Reshaping a nanobody against zinc finger BED domain-containing protein 5

The nanobody covers a largely hydrophobic stretch of strand and loop on zinc finger BED domain-containing protein 5, flanked by helices that bring charged side chains to its rim. Every structure and binding verdict here comes from computation, not experiment.

Target sequence: MHQDIPENLKTLPLSDSTVKRRIDEMAVNIEKNLISILQNSSFSMQLDESTLADNNALLMACVHYFDENNTLQEEMLFAIKLITDTRGLSIFNIVKSYFTKNNIPLNNIVACLLMKHHQW

Starting nanobody: QVQLQESGGGLVQAGGSLRLSCAASGSTDNIFDSGWYRQAPGKEREFVAAITDDGTTGYADSVKGRFTISRDNAKNTVYLQMNSLKPEDTAVYYCAVSLIGLLARGYWGQGTQVTVSS

Modelled complex:
Amino acid sequence: MHQDIPENLKTLPLSDSTVKRRIDEMAVNIEKNLISILQNSSFSMQLDESTLADNNALLMACVHYFDENNTLQEEMLFAIKLITDTRGLSIFNIVKSYFTKNNIPLNNIVACLLMKHHQW
Amino acid sequence: QVQLQESGGGLVQAGGSLRLSCAASGSTDNIFDSGWYRQAPGKEREFVAAITDDGTTGYADSVKGRFTISRDNAKNTVYLQMNSLKPEDTAVYYCAVSLIGLLARGYWGQGTQVTVSS
């Protein structure tokens, strides 16, 4: 059968605000699940800083860890588009604030790489 | 979802002072970076000042020494104290916030008019 999804659901229109709210809810759930993993296991972190076209900085954090099947996972943990001029802002202080707020021990970080990108 | 309400704009003589407020409501827990931009007629929106959750501040060169940004965490409110105002400071002032999380969401206020007469 090619109809695993109910036919009425396939034709239901979604508003822009409904789609945005659903995406936000999914992102919160994904983030909470990942935070729980990082609270209880060692991981490495990669930080990518980019300068956007409007001269604002975008900071992205990805983590790498081994799951319960000993398979290496790579996941995006957070992003932020900074208003403040990043030349005076410590990227480490942003990471520390996020980890403190989410109760992730800094000692669980076994390696950290910072990549800076200037943009286009 | 975050809603921002600016207040404190108005008409002031050159050399005078105003204090702008930006009250945030809604899902405010993940706000890390807050600030002010301004836009004068016929010009692009420009950065004025910003403050982070850890208290780091930044200012545009044109306002350093005259403007001070601060936060009241209990009220989820950011303030811009504007002293020694000049006619060149005349603009609509916008509050902006950036959230930290899996999505890099940002929000803007509706703007408040500041007019500095000579």
């Amino acid at each position: 059968m090619h109809q695993d999804i109910p036919e009425n659901l396939k034709t239901l229109p979604l508003s822009d605000s409904t789609v945005k709210r659903r995406i936000d809810e999914m992102a919160v759930n994904i983030e909470k699940n990942l935070i729980s993993i990082l609270q209880n296991s060692s991981f490495s972190m990669q930080l990518d800083e980019s300068t956007l076209a409007d001269n604002n900085a975008l900071l992205m954090a990805c983590v790498h860890y081994f799951d319960e099947n000993n398979t290496l996972q790579e996941e995006m943990l957070f992003a932020i588009k900074l208003i403040t001029d990043t030349r005076g802002l410590s990227i480490f202080n942003i990471v520390k604030s996020y980890f403190t707020k989410n109760n992730i021990p800094l000692n669980n970080i076994v390696a950290c790489l910072l990549m800076k990108h200037h943009q286009w | 979802q975050v809603q921002l309400q600016e207040s404190g704009g108005g008409l002031v003589q050159a050399g005078g002072s105003l204090r702008l407020s930006c009250a945030a409501s809604g899902s405010t827990d993940n706000i890390f970076d807050s600030g002010w931009y301004r836009q004068a007629p016929g010009k692009e929106r420009e950065f004025v000042a910003a403050i982070t959750d850890d208290g780091t501040t930044g200012y545009a060169d044109s306002v350093k020494g005259r403007f001070t940004i601060s936060r009241d965490n209990a009220k989820n409110t950011v303030y811009l104290q504007m002293n020694s105002l000049k006619p060149e400071d005349t603009a609509v002032y916008y509050c902006a916030v950036s959230l930290i999380g899996l999505l890099a969401r940002g929000y803007w206020g509706q703007g408040t008019q500041v007019t500095v007469s000579s």

Numbering is sequential along each chain, with no antibody scheme. The binder's CDR3 lies along target residues 78 to 81 and reaches the helix carrying D24 and A27, while CDR1, CDR2 and the framework surround target I83 and T84. Each step changes the current lead, initially this starting nanobody.

We begin with D33E in CDR1, whose predicted binding is likely equal to that of the current lead. The longer acid keeps a hydrogen bond to the target's I83 backbone and gains contact with L82, but gives up the bonds to T84. The trade appears even, and the lead stays.

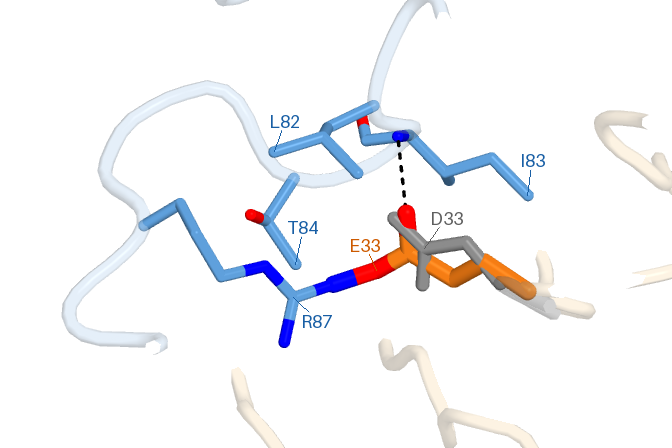
D33E near target L82, I83 and T84, with the old side chain gray, the new one orange and target residues blue. In every panel, a dashed line is a polar contact in that particular model; only those that persist from model to model count as bonds in the text.

With T57I and G58L in CDR2 and R105L in CDR3, computed affinity declines sharply. Before, binder T57 has no lasting contact, G58 grazes target T84, and R105 forms a salt bridge with target D24. The variant has no reliable modelled placement, so the cause cannot be traced to one change.

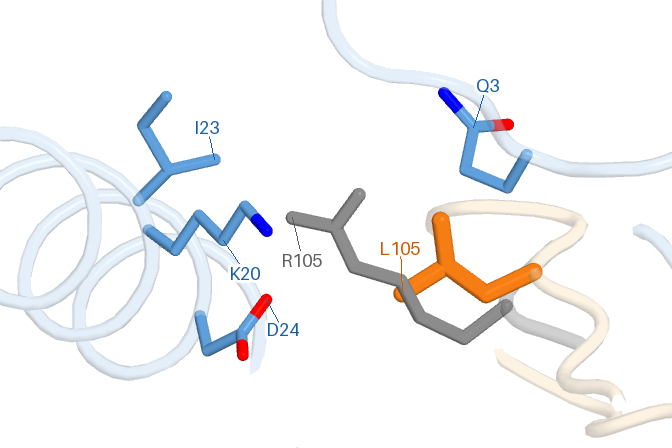
R105L near target K20, I23 and D24.

G106D, in CDR3, looks like a downgrade in silico. The glycine makes no consistent contact, whereas the aspartate forms a salt bridge with target K81. That seemingly favorable pairing does not explain the result, a reminder that an added contact need not improve a design.

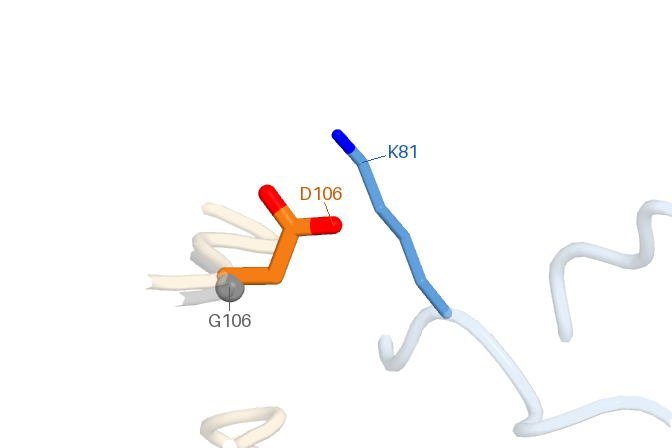
G106D beside target K81.

The CDR3 pair S98L and L99V gives a predicted interface far worse than the lead's. Binder S98 hydrogen-bonds to the target's K81 backbone, while L99 only brushes target A79 and I80. Leucine's side chain cannot make the serine's bond, a possible cause, but no dependable binding arrangement emerges to check this against.

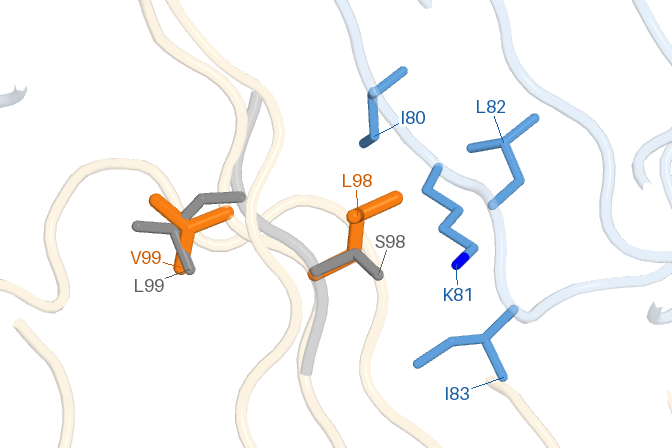
S98L and L99V, overlaid on the earlier design's pose, near target I80, K81, L82 and I83.

Combining D33E with L99E and G106D in CDR3 improves computed affinity, and all three carry forward. This time binder E33 bonds to the backbone of target I83 and T84 and to the T84 side chain, while D106 pairs with target K81. Binder F32 shifts from target I80 and I94 toward S97, Y98 and K101. Neither D33E nor G106D helps alone, which points to L99E or to the combination, although E99 hardly meets the target.

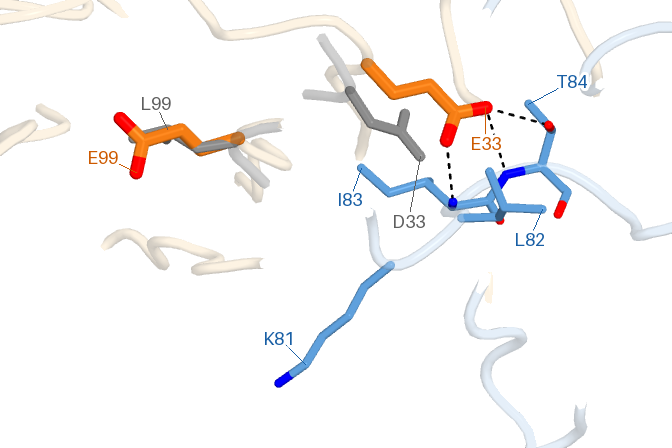
D33E and L99E near target K81, L82, I83 and T84.

S98N with L102F, both in CDR3, is a predicted step down. The asparagine keeps the bond to the target's K81 backbone and adds contact with I83. The phenylalanine retains leucine's contacts with target A27, I30 and M76 and adds E31. Elsewhere, binder Q1 loses its bond to target D24 and F32 shifts again, so these richer local contacts may come at a cost to the overall fit.

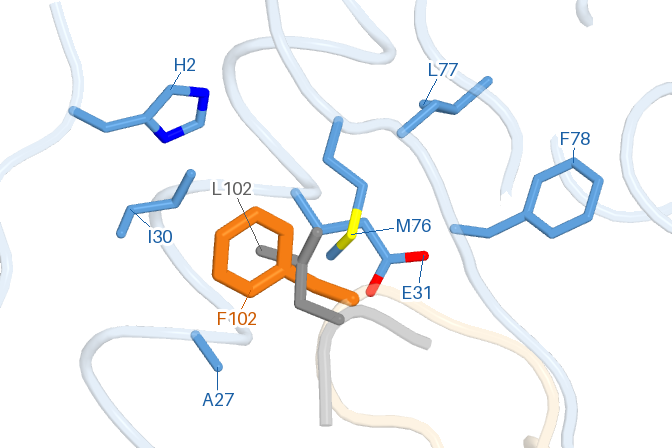
L102F among target A27, I30, E31 and M76.

For G101F and R105Y in CDR3, the modelled interface is much poorer than the lead's. Binder G101 makes a backbone-to-backbone hydrogen bond with target A79, and R105 pairs with target D24. A ring may not fit where glycine lies so close to the strand, and tyrosine lacks arginine's charge. Both explanations are tentative, since the variant cannot be placed with confidence.

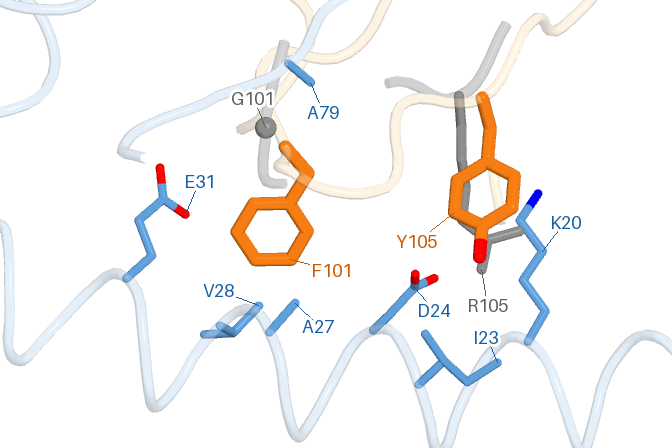
G101F and R105Y near target D24, A27, E31 and A79.

With E33F in CDR1 and T52N in CDR2, predicted affinity falls. The ring touches target I80, L82, I83, L89 and I94 but loses the glutamate's hydrogen bonds to I83 and T84. Binder N52 reaches target L89, where threonine has no steady contact in this lead. The target's loop may prefer a polar partner to extra hydrophobic bulk.

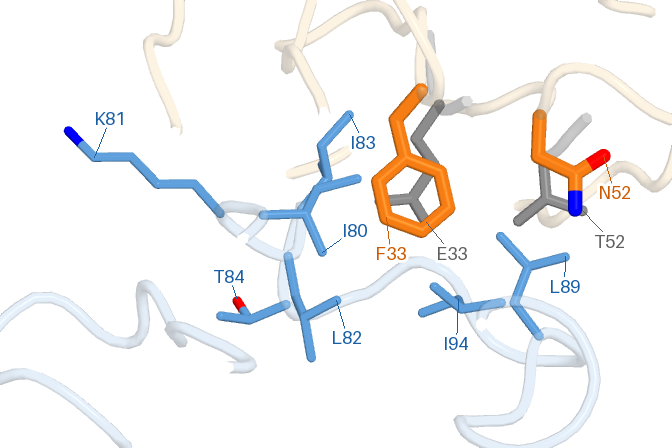
E33F and T52N near target I80, L82, I83, T84, L89 and I94.

F32Y in CDR1, with A104E and D106V in CDR3, also comes out worse in silico. The tyrosine keeps target S97 but trades Y98 and K101 for I80 and I94. Binder V106 still touches target K81, without a salt bridge. Binder E104 extends alanine's contact with target A79 to L58 and I80, placing a charge on a greasy patch, which may be costly.

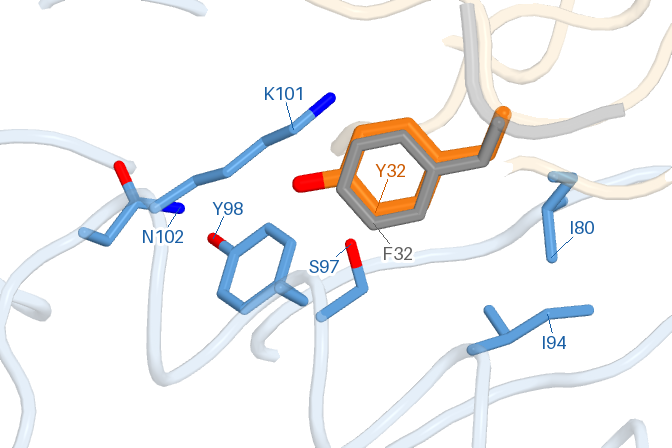
F32Y near target I80, I94, S97, Y98 and K101.

D29N in CDR1 with D54S in CDR2 leaves predicted binding about level, so the lead stands. Binder residue 29 bonds to target K101 through its backbone, which asparagine does equally well. Binder S54 loses the aspartate's hydrogen bond to target N93, suggesting that this bond contributes little.

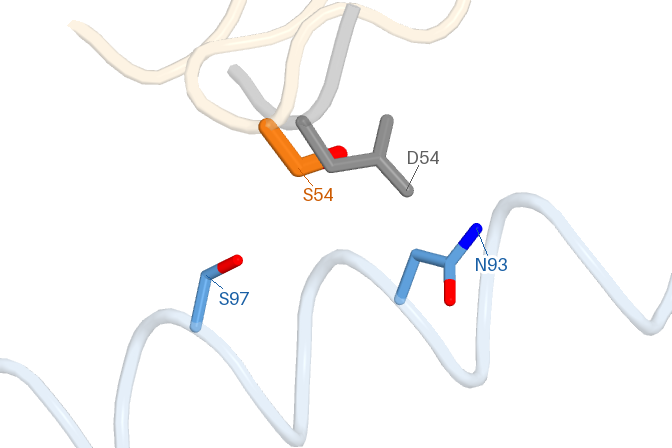
Binder D54S beside target N93 and S97.

I100A, in CDR3, lowers computed affinity. The isoleucine nestles against target F78, I80 and Y98, whereas alanine reaches only I80. A new salt bridge between binder D53 and target K101 does not make up the difference. Because this change comes alone, it is good evidence that filling this hydrophobic patch matters.

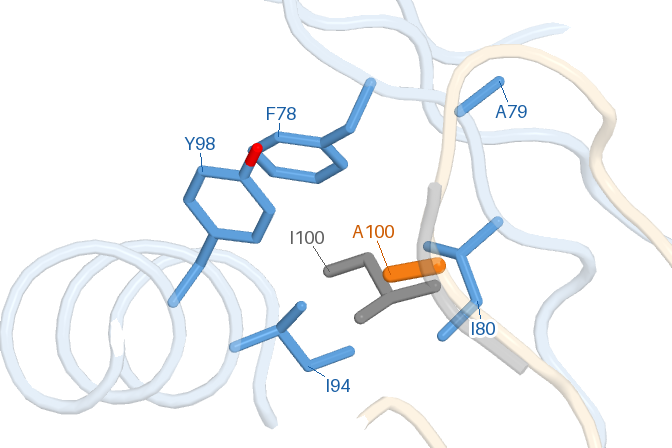
I100A near target F78, I80 and Y98.

The CDR1 trio D29E, N30G and E33D looks like a downgrade in the model. Binder E29 keeps the backbone bond to target K101, but glycine loses N30's bond to that lysine, and D33 now only skims target I83 and T84. Since aspartate and glutamate at 33 are about equal in the starting design, the loss may involve N30G or the altered surroundings.

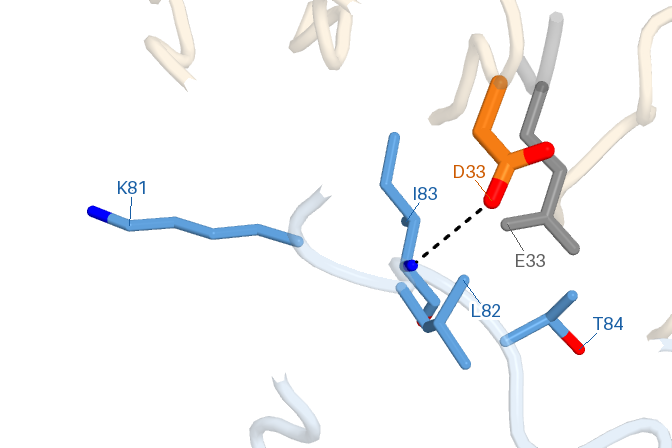
E33D near target L82, I83 and T84.

L102K with A104F, both in CDR3, gives a better predicted interface and becomes the current lead. The lysine keeps leucine's contacts with target A27 and M76, lets go of I30, and hydrogen-bonds to the M76 backbone, while its own backbone bonds to target E31. The phenylalanine keeps target A79 and reaches L58. A polar tip at the rim and a ring on hydrophobic surface both make chemical sense, but their shares cannot be separated.

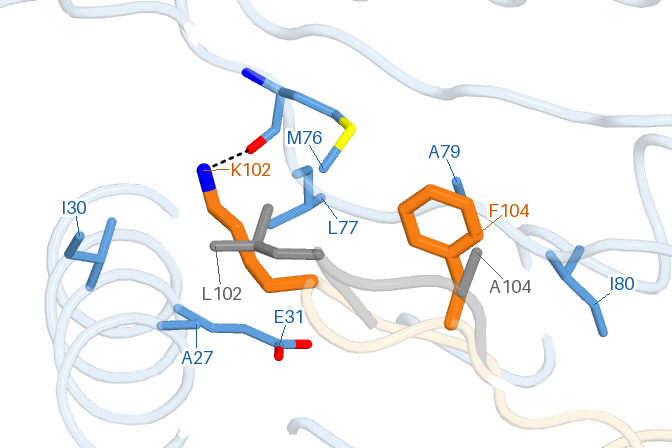
L102K and A104F near target A27, E31, M76 and A79.

With G58T in CDR2, computed affinity rises, and the change is kept. Glycine only grazes target T84, whereas threonine rests against it, and binder F104 also gains contact with target K81. A compact side chain probably fills a small gap here. The earlier leucine at this position came with other changes, so it sets no firm size limit.

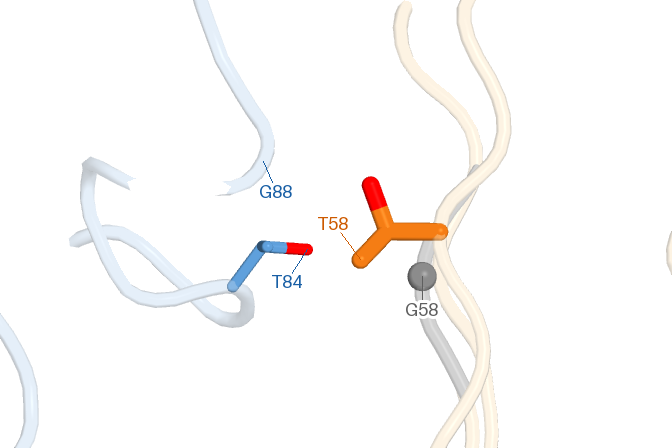
G58T beside target T84 and G88.

E99V, K102L and F104E, all in CDR3, make a large predicted downgrade. Binder residue 99 stays at the fringe of target A79 and I80. L102 regains target I30 but loses the hydrogen bonds to E31 and M76, and E104 trades target L58 and K81 for I80. The binder's bonds from N30 to target K101 and from Y37 to target N56 also disappear. Both variants with glutamate at 104 fare poorly, as do both with valine at 99, though neither change is isolated.

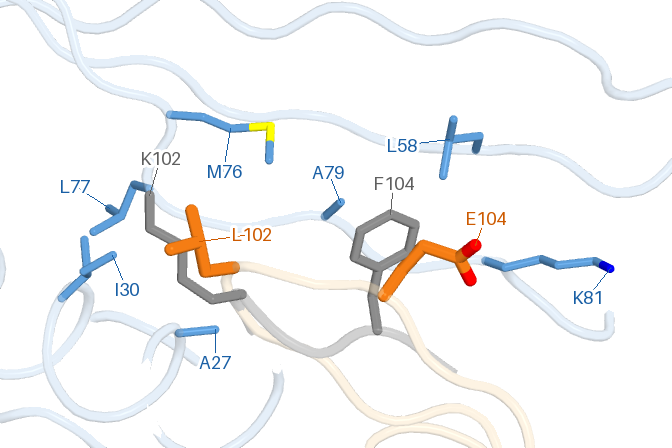
K102L and F104E near target A27, I30, L58, M76, A79 and K81.

L103R with R105N, in CDR3, gives a modelled interface on par with the lead's and is not kept. Binder R103 holds leucine's contact with target D24 but loses A27, while N105 gives up the D24 salt bridge. That bridge seems dispensable here, perhaps because the new arginine keeps a positive charge nearby.

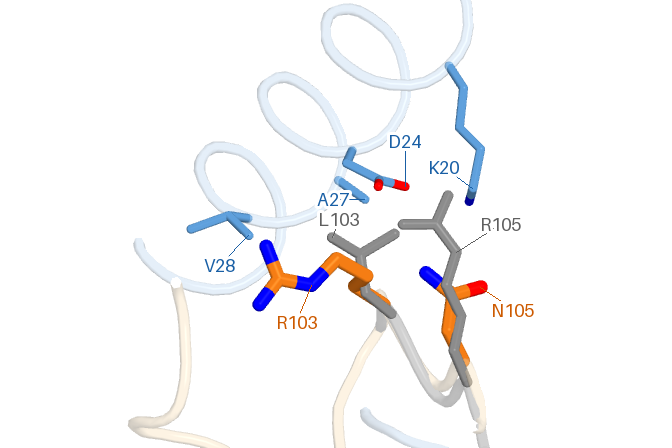
L103R and R105N near target K20, D24 and A27.

The best design overall carries D33E, G58T, L99E, L102K, A104F and G106D, and is predicted to bind far better than the start, with a confidently modelled interface.

Final nanobody: QVQLQESGGGLVQAGGSLRLSCAASGSTDNIFESGWYRQAPGKEREFVAAITDDGTTTYADSVKGRFTISRDNAKNTVYLQMNSLKPEDTAVYYCAVSEIGKLFRDYWGQGTQVTVSS

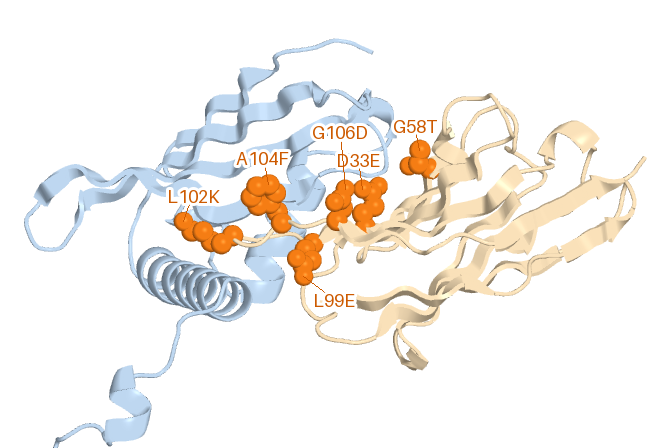
The final complex, with the target pale blue, the binder pale orange and the side chains that differ from the start as orange spheres.

For this target, the predictions favor a CDR3 that follows the strand closely, with serine at 98 and glycine at 101 bonding to the backbone of target K81 and A79. Binder position 100 needs a sizeable hydrophobic side chain against target F78, I80 and Y98. Lysine at 102 and phenylalanine at 104 are favored as a pair, meeting target E31 and M76, and L58 and A79, respectively.

Around target I83 and T84, the predictions favor a hydrogen-bonding acid at binder 33 and threonine at 58, supported by framework Y37 and F47. Binder F32 covers target I80 and I94, and N30 bonds to target K101. The acids at binder 99 and 106 belong to a favorable combination but make no firm contact in the final model, while 29, 54, 103 and 105 tolerate the paired polar changes tried.

The clearest thing to avoid is trimming binder I100. Larger residues at 98 or 101, a ring at 33, valine at 99, an acid at 104, and leucine or tyrosine at 105 also call for caution, though each appears only alongside other changes in designs predicted to bind less well.